# Fitting a minibinder to elongation factor P

This site on bacterial elongation factor P mixes nonpolar and aromatic side chains with acidic and polar ones, spread across strands and loops. A binder has to cover the greasy parts while leaving the polar groups either water or a suitable partner. All structures and binding outcomes here are computed, not measured.

Target sequence: MKLKAIQLRKGNIILFNNDLYVLTEVTHITPGKGQAVVQTKMKHIQTGQNAEKRYRPDESVEKAELETRKMEYIYDEGDDLIFMDQETFEQIPMHKEFLGDAIYYLLPNTVVDVNFYKNQPIGVELPLSVDLRVVETEPTLKTATVTSSYKPAVLETGLKVQVPPFIEEGEIVRIDTRDGKYLERVKE

Starting minibinder, 66 residues: QKKSKKLSKKTKKKLFKKGKKLRKKGRKGEFTEEDKKELEKLLEEAGNDKDLRAFFKWIEKKFVDQ

In silico complex, binder last:
């Protein structure tokens, strides 16, 4: 969808240099003399690389419209995780490198939002929290005082997290997917 | 006249639901001979559906052929 630059707003996703960018700032500069400009700051939607562009107000800019589908992680095969659309039951592979650190929050049956541009997956949004089993952590020290520090733990997906000292191997913990931090112990 | 047969969305949803139940049993170590027979039936009901067959074959590989 083509827009005039004067119509751009923060949060719009645009095609810039053949890639998708989200606008983080849009400033309309109207000097006393000279032409008005639309100053934009943006981030690459996949890499987060910063970019800036000045547009004339009537300059044509391609706005991207994304489709979001709820998809369930079903199983892994080789270097791919296989996701199933909850409405159509069609499956797509998503490469582990594309998913990056998100793989540490995914178990089979985890439902995510997948963003598509022209039928290509371009991003994954995790649920706010996930429940993961502790596979490795240090035992609680009997000499610990009243205010013992958090200790490292490794979870079933390989995620490394700091947990309270009372957490033991085999327990399930709830993790905030936005920052990877321990929220609470989950009882089975 | 249709030249190919495709499963309805309703049928696909039903079969995937059954497959997910078998996966849950398998992950718990509770996969039985009855579950193996159910998986064989699901593979037959999937016909030529690529997505169903891929999932059911993965279940077979993971929990039957171990």
């Amino acid at each position: 969808m083509k827009l005039k630059a004067i119509q751009l707003r923060k949060g719009n996703i645009i095609l810039f240099n053949n890639d998708l960018y989200v606008l983080t700032e849009v400033t309309h500069i109207t000097p006393g003399k000279g032409q008005a400009v639309v100053q934009t700051k943006m981030k690459h939607i996949q890499t987060g690389q910063n970019a800036e562009k000045r547009y004339r107000p009537d300059e044509s800019v391609e706005k991207a419209e994304l489709e979001t589908r709820k998809m369930e992680y079903i199983y892994d095969e080789g270097d791919d995780l296989i996701f199933m659309d909850q409405e159509t039951f069609e499956q797509i592979p998503m490469h582990k490198e594309f998913l990056g650190d998100a793989i540490y929050y995914l178990l089979p049956n985890t439902v995510v939002d997948v963003n598509f541009y022209k039928n290509q997956p371009i991003g994954v949004e995790l649920p706010l929290s996930v429940d993961l089993r502790v596979v490795e952590t240090e035992p609680t020290l009997k000499t610990a005082t009243v205010t013992s520090s958090y200790k490292p733990a490794v979870l079933e997906t390989g995620l490394k997290v700091q947990v309270p000292p009372f957490i033991e191997e085999g327990e399930i913990v709830r993790i905030d997917t936005r920052d990877g931090k321990y929220l609470e112990r989950v009882k089975e | 006249q249709k030249k190919s047969k495709k499963l309805s969305k309703k049928t696909k949803k039903k079969l995937f639901k059954k497959g997910k139940k078998l996966r849950k049993k398998g992950r718990k170590g509770e996969f039985t001979e009855e579950d193996k027979k159910e998986l064989e039936k699901l593979l037959e009901e999937a016909g030529n559906d690529k997505d169903l067959r891929a999932f059911f074959k993965w279940i077979e590989k993971k929990f039957v052929d171990q």

Binder helix 1 initially runs from the target's Phe89, past Met84 and Glu72, to Pro108. Helix 3 meets the target's Ile74, Tyr75, Glu77 and Gln91. Each step mutates the current lead, meaning the best design so far.

## Helix 1 and neighboring helix 3

Step 1. Would Lys21Arg with Lys28Arg make the binder better?

Prediction: Probably not; it looks worse. Neither helix 1 position holds a lasting contact with the target, before or after, so the contacts do not explain the decline. The starting design remains the current lead.

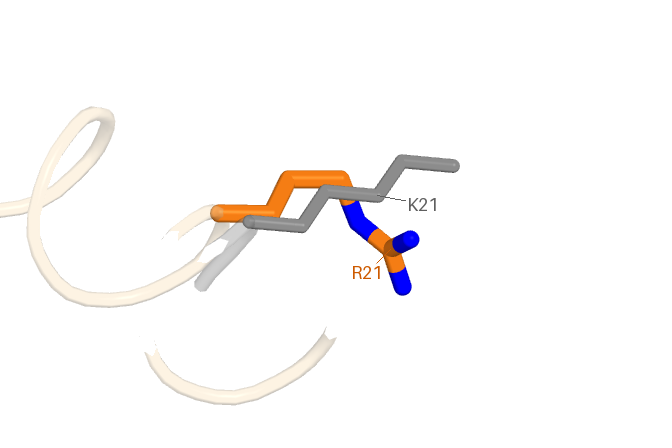
Lys21Arg, with the old side chain gray and the new one orange; target residues, blue in close-ups, are too distant to appear here. Dashes in these pictures mark polar contacts in a single prediction; the text follows the consensus of the predictions, so the two can differ.

Step 2. Does Lys20Arg reduce the binder's predicted affinity?

Prediction: Yes, sharply. Lys20 in helix 1 forms a salt bridge with the target's Glu72. Arginine keeps the charge, yet this variant cannot be reliably placed on the target, leaving the cause unclear. The mutation is dropped.

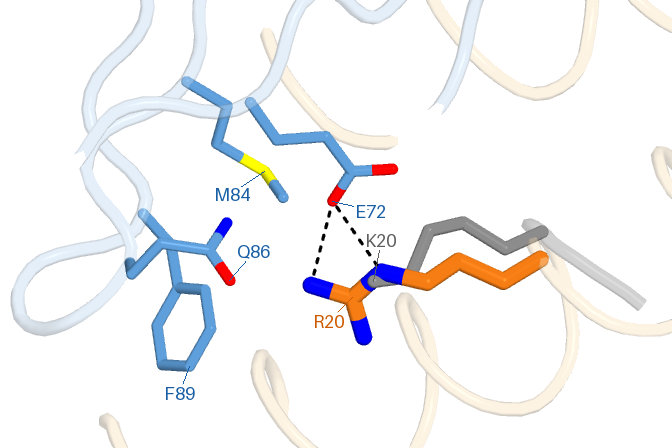
Lys20Arg, shown with target residues Glu72, Met84, Gln86 and Phe89.

Step 3. Is Lys20Arg with Leu52Trp an improvement or a regression over the current lead?

Prediction: An improvement, and both mutations carry forward. Arg20 keeps the salt bridge to the target's Glu72. In helix 3, Leu52 has no consistent partner, whereas Trp52 reaches the target's Met84. Binder Phe16 gains contact with target Glu72 and Ile74, while binder Phe55 leaves Ile74.

Only Leu52Trp separates this variant from step 2, so it accounts for the recovery, probably because its large ring covers nonpolar surface beyond leucine's reach.

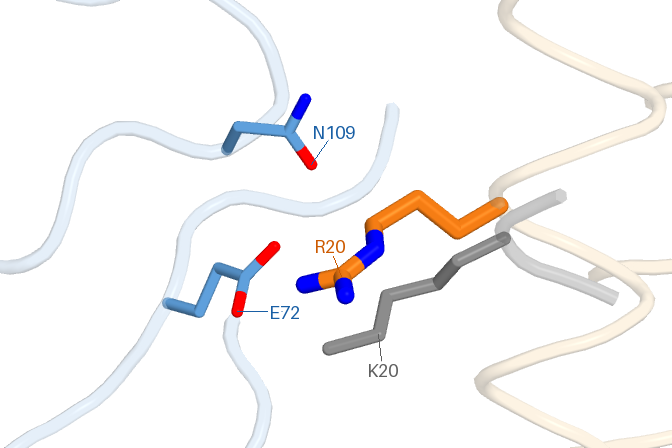
Lys20Arg, shown with target residues Glu72 and Asn109.

## Around the target's Phe89

Step 4. What happens to binding with Lys12His and Lys13Asp?

Prediction: It likely falls steeply, and the current lead stands. Both helix 1 lysines rest against the target's Phe89, and the variant has no dependable bound structure. Shorter side chains may cover the ring poorly, and aspartate may suit the acidic surroundings badly, but the two effects cannot be separated.

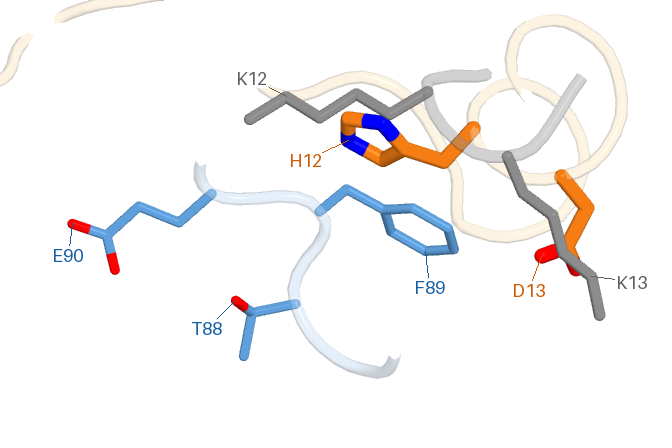
Lys12His and Lys13Asp, shown with target residues Thr88, Phe89 and Glu90.

Step 5. Does Lys9Met improve binding, or is it a liability?

Prediction: It improves modelled binding and joins the current lead. Lys9 in helix 1 touches the target's Phe89; methionine keeps that contact and adds Thr88. A flexible, uncharged chain plausibly sits more comfortably against the ring and the threonine methyl group. Elsewhere, binder Arg23 reaches target Asn109, binder Phe55 replaces Phe16 against target Ile74, and binder Lys61 loses its salt bridge to target Glu77.

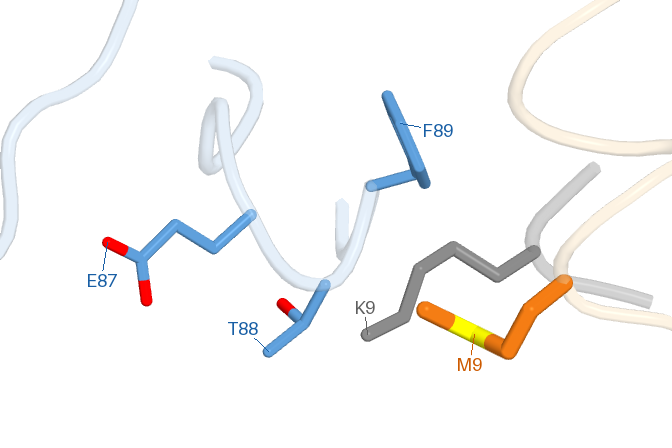
Lys9Met, shown with target residues Glu87, Thr88 and Phe89.

## Around the target's Ile74 and Tyr75

Step 6. Is Phe55Val expected to improve, impair or maintain binding?

Prediction: It likely impairs binding severely, and is not kept. Valine at this helix 3 position still touches the target's Ile74 and Tyr75. However, binder Met9 loses target Thr88, and binder Arg23 loses both target Pro108 and its hydrogen bond to the Ile74 backbone. The smaller side chain may underfill the interface and let the binder shift.

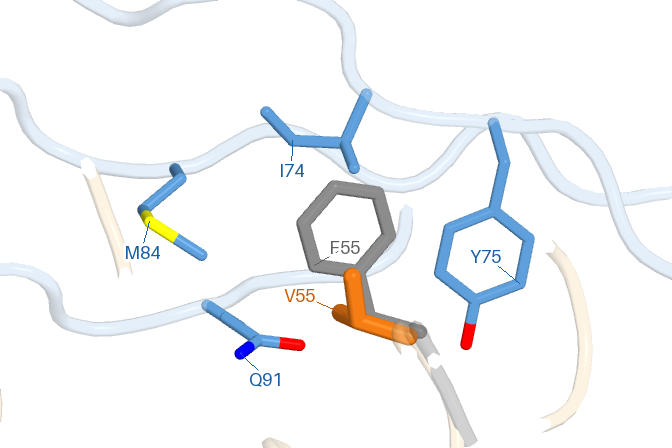
Phe55Val, shown with target residues Ile74, Tyr75, Met84 and Gln91.

Step 7. Would Arg23Phe with Trp58Tyr make the binder better?

Prediction: Probably not; it looks far worse, so the current lead stays. Arg23 in helix 1 pairs with the target's Glu72, hydrogen-bonds to its Ile74 backbone and lies against Pro108 and Asn109. Phenylalanine retains only Pro108. In helix 3, Tyr58 keeps tryptophan's contact with target Tyr75 and adds a hydrogen bond to Asp76. Either a rigid ring at 23 or a smaller ring at 58 could be responsible.

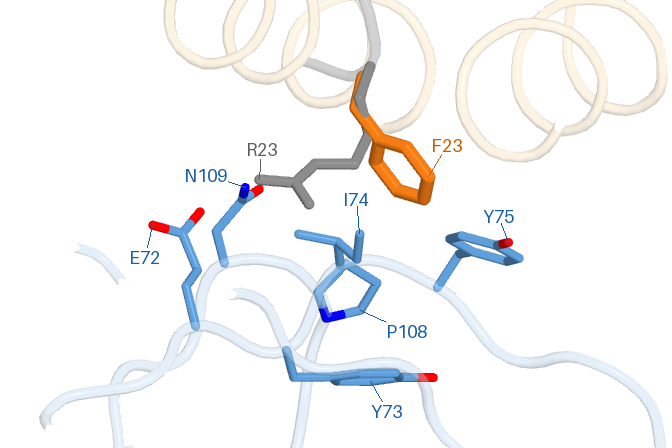
Arg23Phe, shown with target residues including Glu72, Ile74, Pro108 and Asn109.

Step 8. Does Trp52Ile with Phe55Leu reduce the predicted affinity?

Prediction: Yes, greatly, and neither mutation is kept. Binder Trp52 covers the target's Met84, and binder Phe55 covers its Ile74 and Tyr75. With both rings gone, no convincing bound arrangement emerges. The replacements are still hydrophobic, which suggests that helix 3 also needs size or aromatic shape.

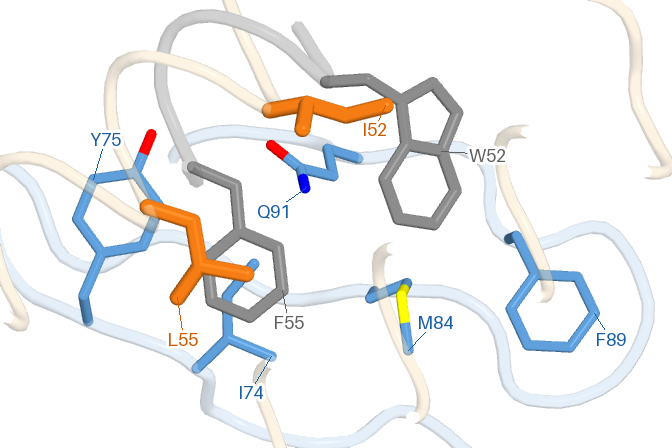
Phe55Leu and Trp52Ile, shown with target residues Ile74, Tyr75, Met84, Phe89 and Gln91.

Step 9. In terms of binding, is Arg23Ser with Phe55Trp an improvement or a regression?

Prediction: An improvement, and the variant becomes the current lead. Trp55 keeps the target's Ile74 and Tyr75 and extends to Met84. Ser23 gives up arginine's salt bridge and hydrogen bond, only grazing target Pro108 and Asn109. Binder Lys24 gains target Asn109 and binder Trp52 gains target Phe89, while binder Arg27 loses a salt bridge to target Glu156.

A benefit from the larger ring would fit steps 6 and 8, although neither mutation is tested alone.

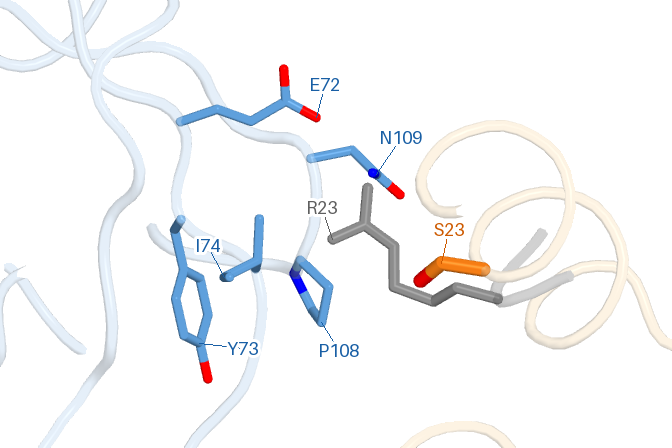
Arg23Ser, shown with target residues including Glu72, Ile74, Pro108 and Asn109.

## The target's loops and Glu72

Step 10. What happens to binding with Lys12Arg and Ser23Ala?

Prediction: It likely stays put, as does the current lead. Arg12 preserves contact with the target's Phe89 and adds a hydrogen bond to the Thr88 backbone. Ala23 loses serine's faint contacts. Binder Arg27 and Trp58 gain hydrogen bonds to the target backbone at Ile74 and Asp76, respectively. Such bonds may bring little because they replace bonds to water.

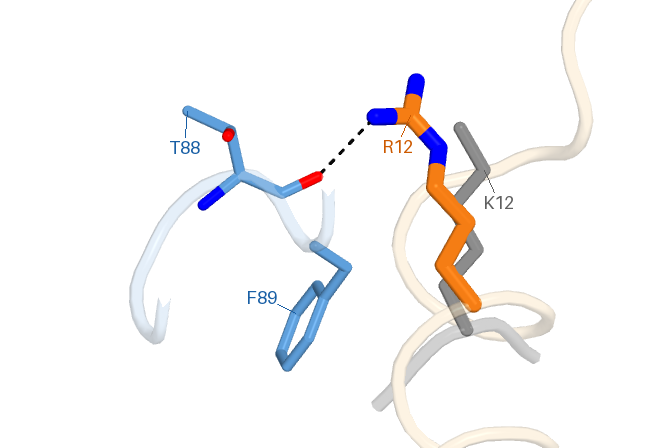
Lys12Arg, shown with target residues Thr88 and Phe89.

Step 11. Does Arg20Glu with Arg27Lys improve binding, or is it a liability?

Prediction: Neither; the pair looks neutral and is set aside. Glu20 still touches the target's Glu72, but like charges replace the salt bridge. Further along helix 1, Lys27 keeps the hydrogen bonds to target Asn109 and the Pro108 backbone, though not the packing against Pro108. Binder Ser23 gains a hydrogen bond to Asn109. The salt bridge seems dispensable here, unless other changes offset its loss.

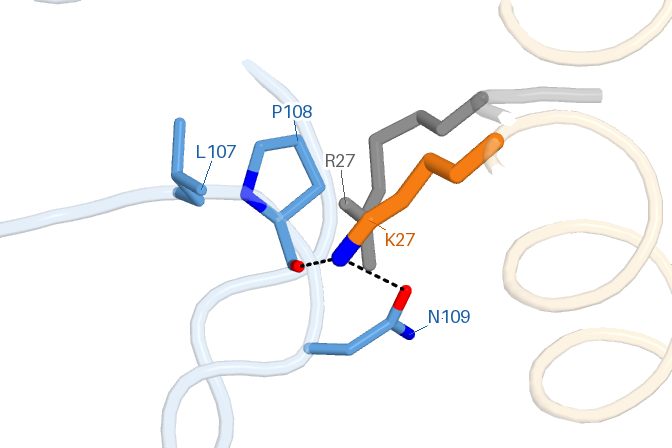
Arg27Lys, shown with target residues Leu107, Pro108 and Asn109.

Step 12. Is Met9Leu with Arg27Trp expected to improve, impair or maintain binding?

Prediction: It likely maintains binding, leaving the current lead in place. Leucine, like methionine, meets the target's Thr88 and Phe89. Trp27 lies against target Pro108 without arginine's hydrogen bonds, while binder Trp58 gains one to the target's Asp76 backbone. The Pro108 loop appears to accept either packing or polar contact.

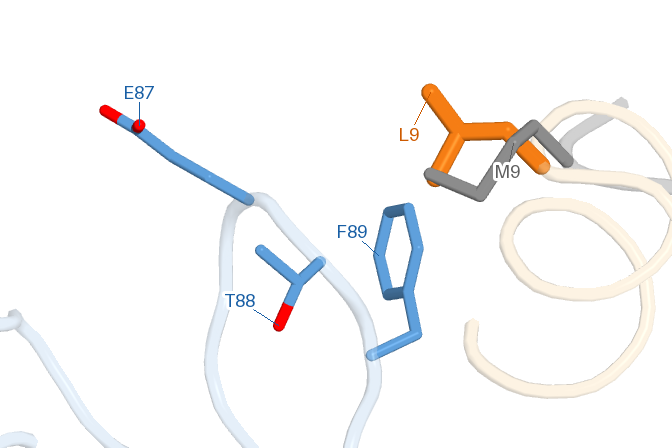
Met9Leu, shown with target residues Glu87, Thr88 and Phe89.

Step 13. Would Phe16Arg with Trp55Met make the binder better?

Prediction: Probably not; it looks much worse and is discarded. Phe16 in helix 1 spans the target's Glu72, Met84 and Phe89, while binder Trp55 spans its Ile74, Tyr75 and Met84. The variant's position on the target is uncertain. Placing a charge on nonpolar surface, shrinking residue 55, or both could explain the loss.

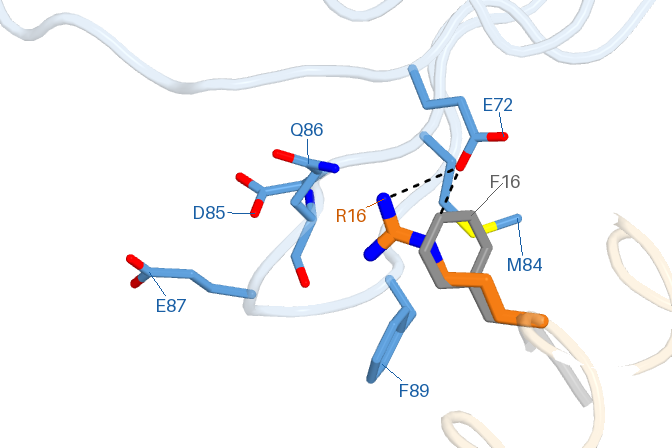
Phe16Arg, shown with target residues including Glu72, Met84 and Phe89.

Step 14. Does Arg20Lys with Ala54Pro reduce the predicted affinity?

Prediction: No, it stays about the same, and the current lead is retained. Lysine preserves both the packing and the salt bridge with target Glu72. In helix 3, Pro54 settles against target Tyr75, which alanine only brushes, and binder Trp58 gains a hydrogen bond to target Asp76. Proline's tendency to strain helices might cancel these gains.

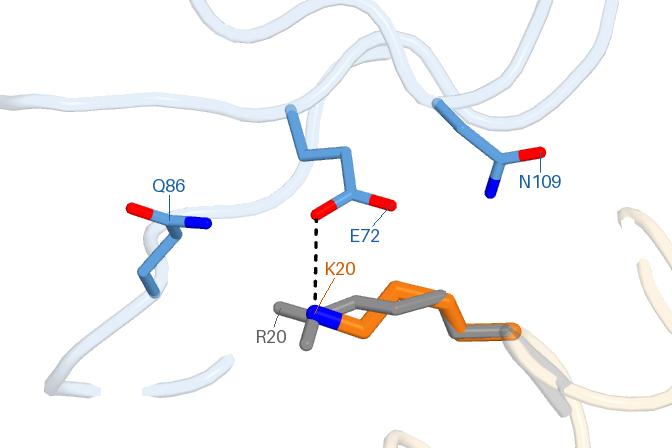
Arg20Lys, shown with target residues Glu72, Gln86 and Asn109.

Step 15. Is Phe16Trp an improvement or a regression over the current lead?

Prediction: Neither; it performs on par and is not adopted. Tryptophan keeps the target's Met84 and Phe89, and trades packing against Glu72 for a hydrogen bond to it. Phenylalanine may already cover the useful nonpolar area.

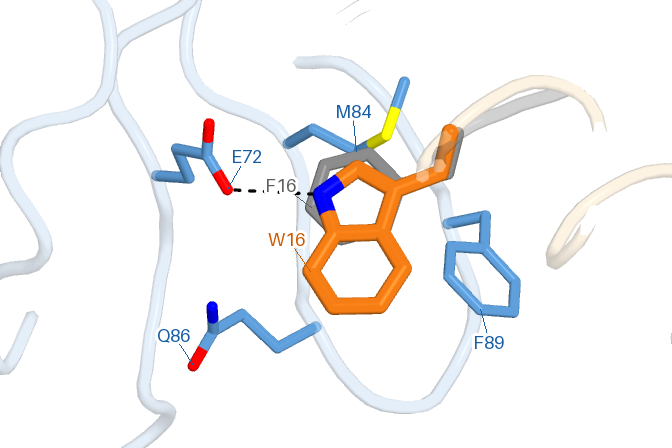
Phe16Trp, shown with target residues Glu72, Met84, Gln86 and Phe89.

## The whole interface

The best design is that of step 9, carrying Lys9Met, Lys20Arg, Arg23Ser, Leu52Trp and Phe55Trp. It is predicted to be far better than the start, and its interface is modelled with confidence.

Final sequence: QKKSKKLSMKTKKKLFKKGRKLSKKGRKGEFTEEDKKELEKLLEEAGNDKDWRAWFKWIEKKFVDQ

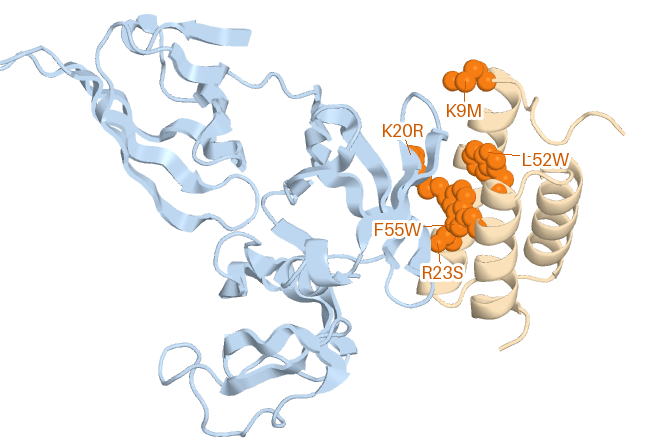
The final complex, with the target pale blue, the binder pale orange and side chains that differ from the start as orange spheres.

The predictions favor an aromatic cluster at binder positions 16, 52 and 55, covering the target's Ile74, Tyr75, Met84 and Phe89. Tryptophan appears at 52 and 55 in the best designs, while phenylalanine or tryptophan serves at 16. Methionine or leucine at 9, with long side chains at 12 and 13, adds cover for target Phe89. Binder Trp58 rests on target Tyr75, and binder Asp51 on target Gln91.

Binder positions 20 and 27 tolerate varied chemistry once the cluster is in place, and a small residue suffices at 23. Extra hydrogen bonds bring no evident gain. The predictions disfavor shrinking the cluster's rings, and also the pairs Lys12His with Lys13Asp and Arg23Phe with Trp58Tyr. Even lysine-to-arginine swaps should not be assumed harmless.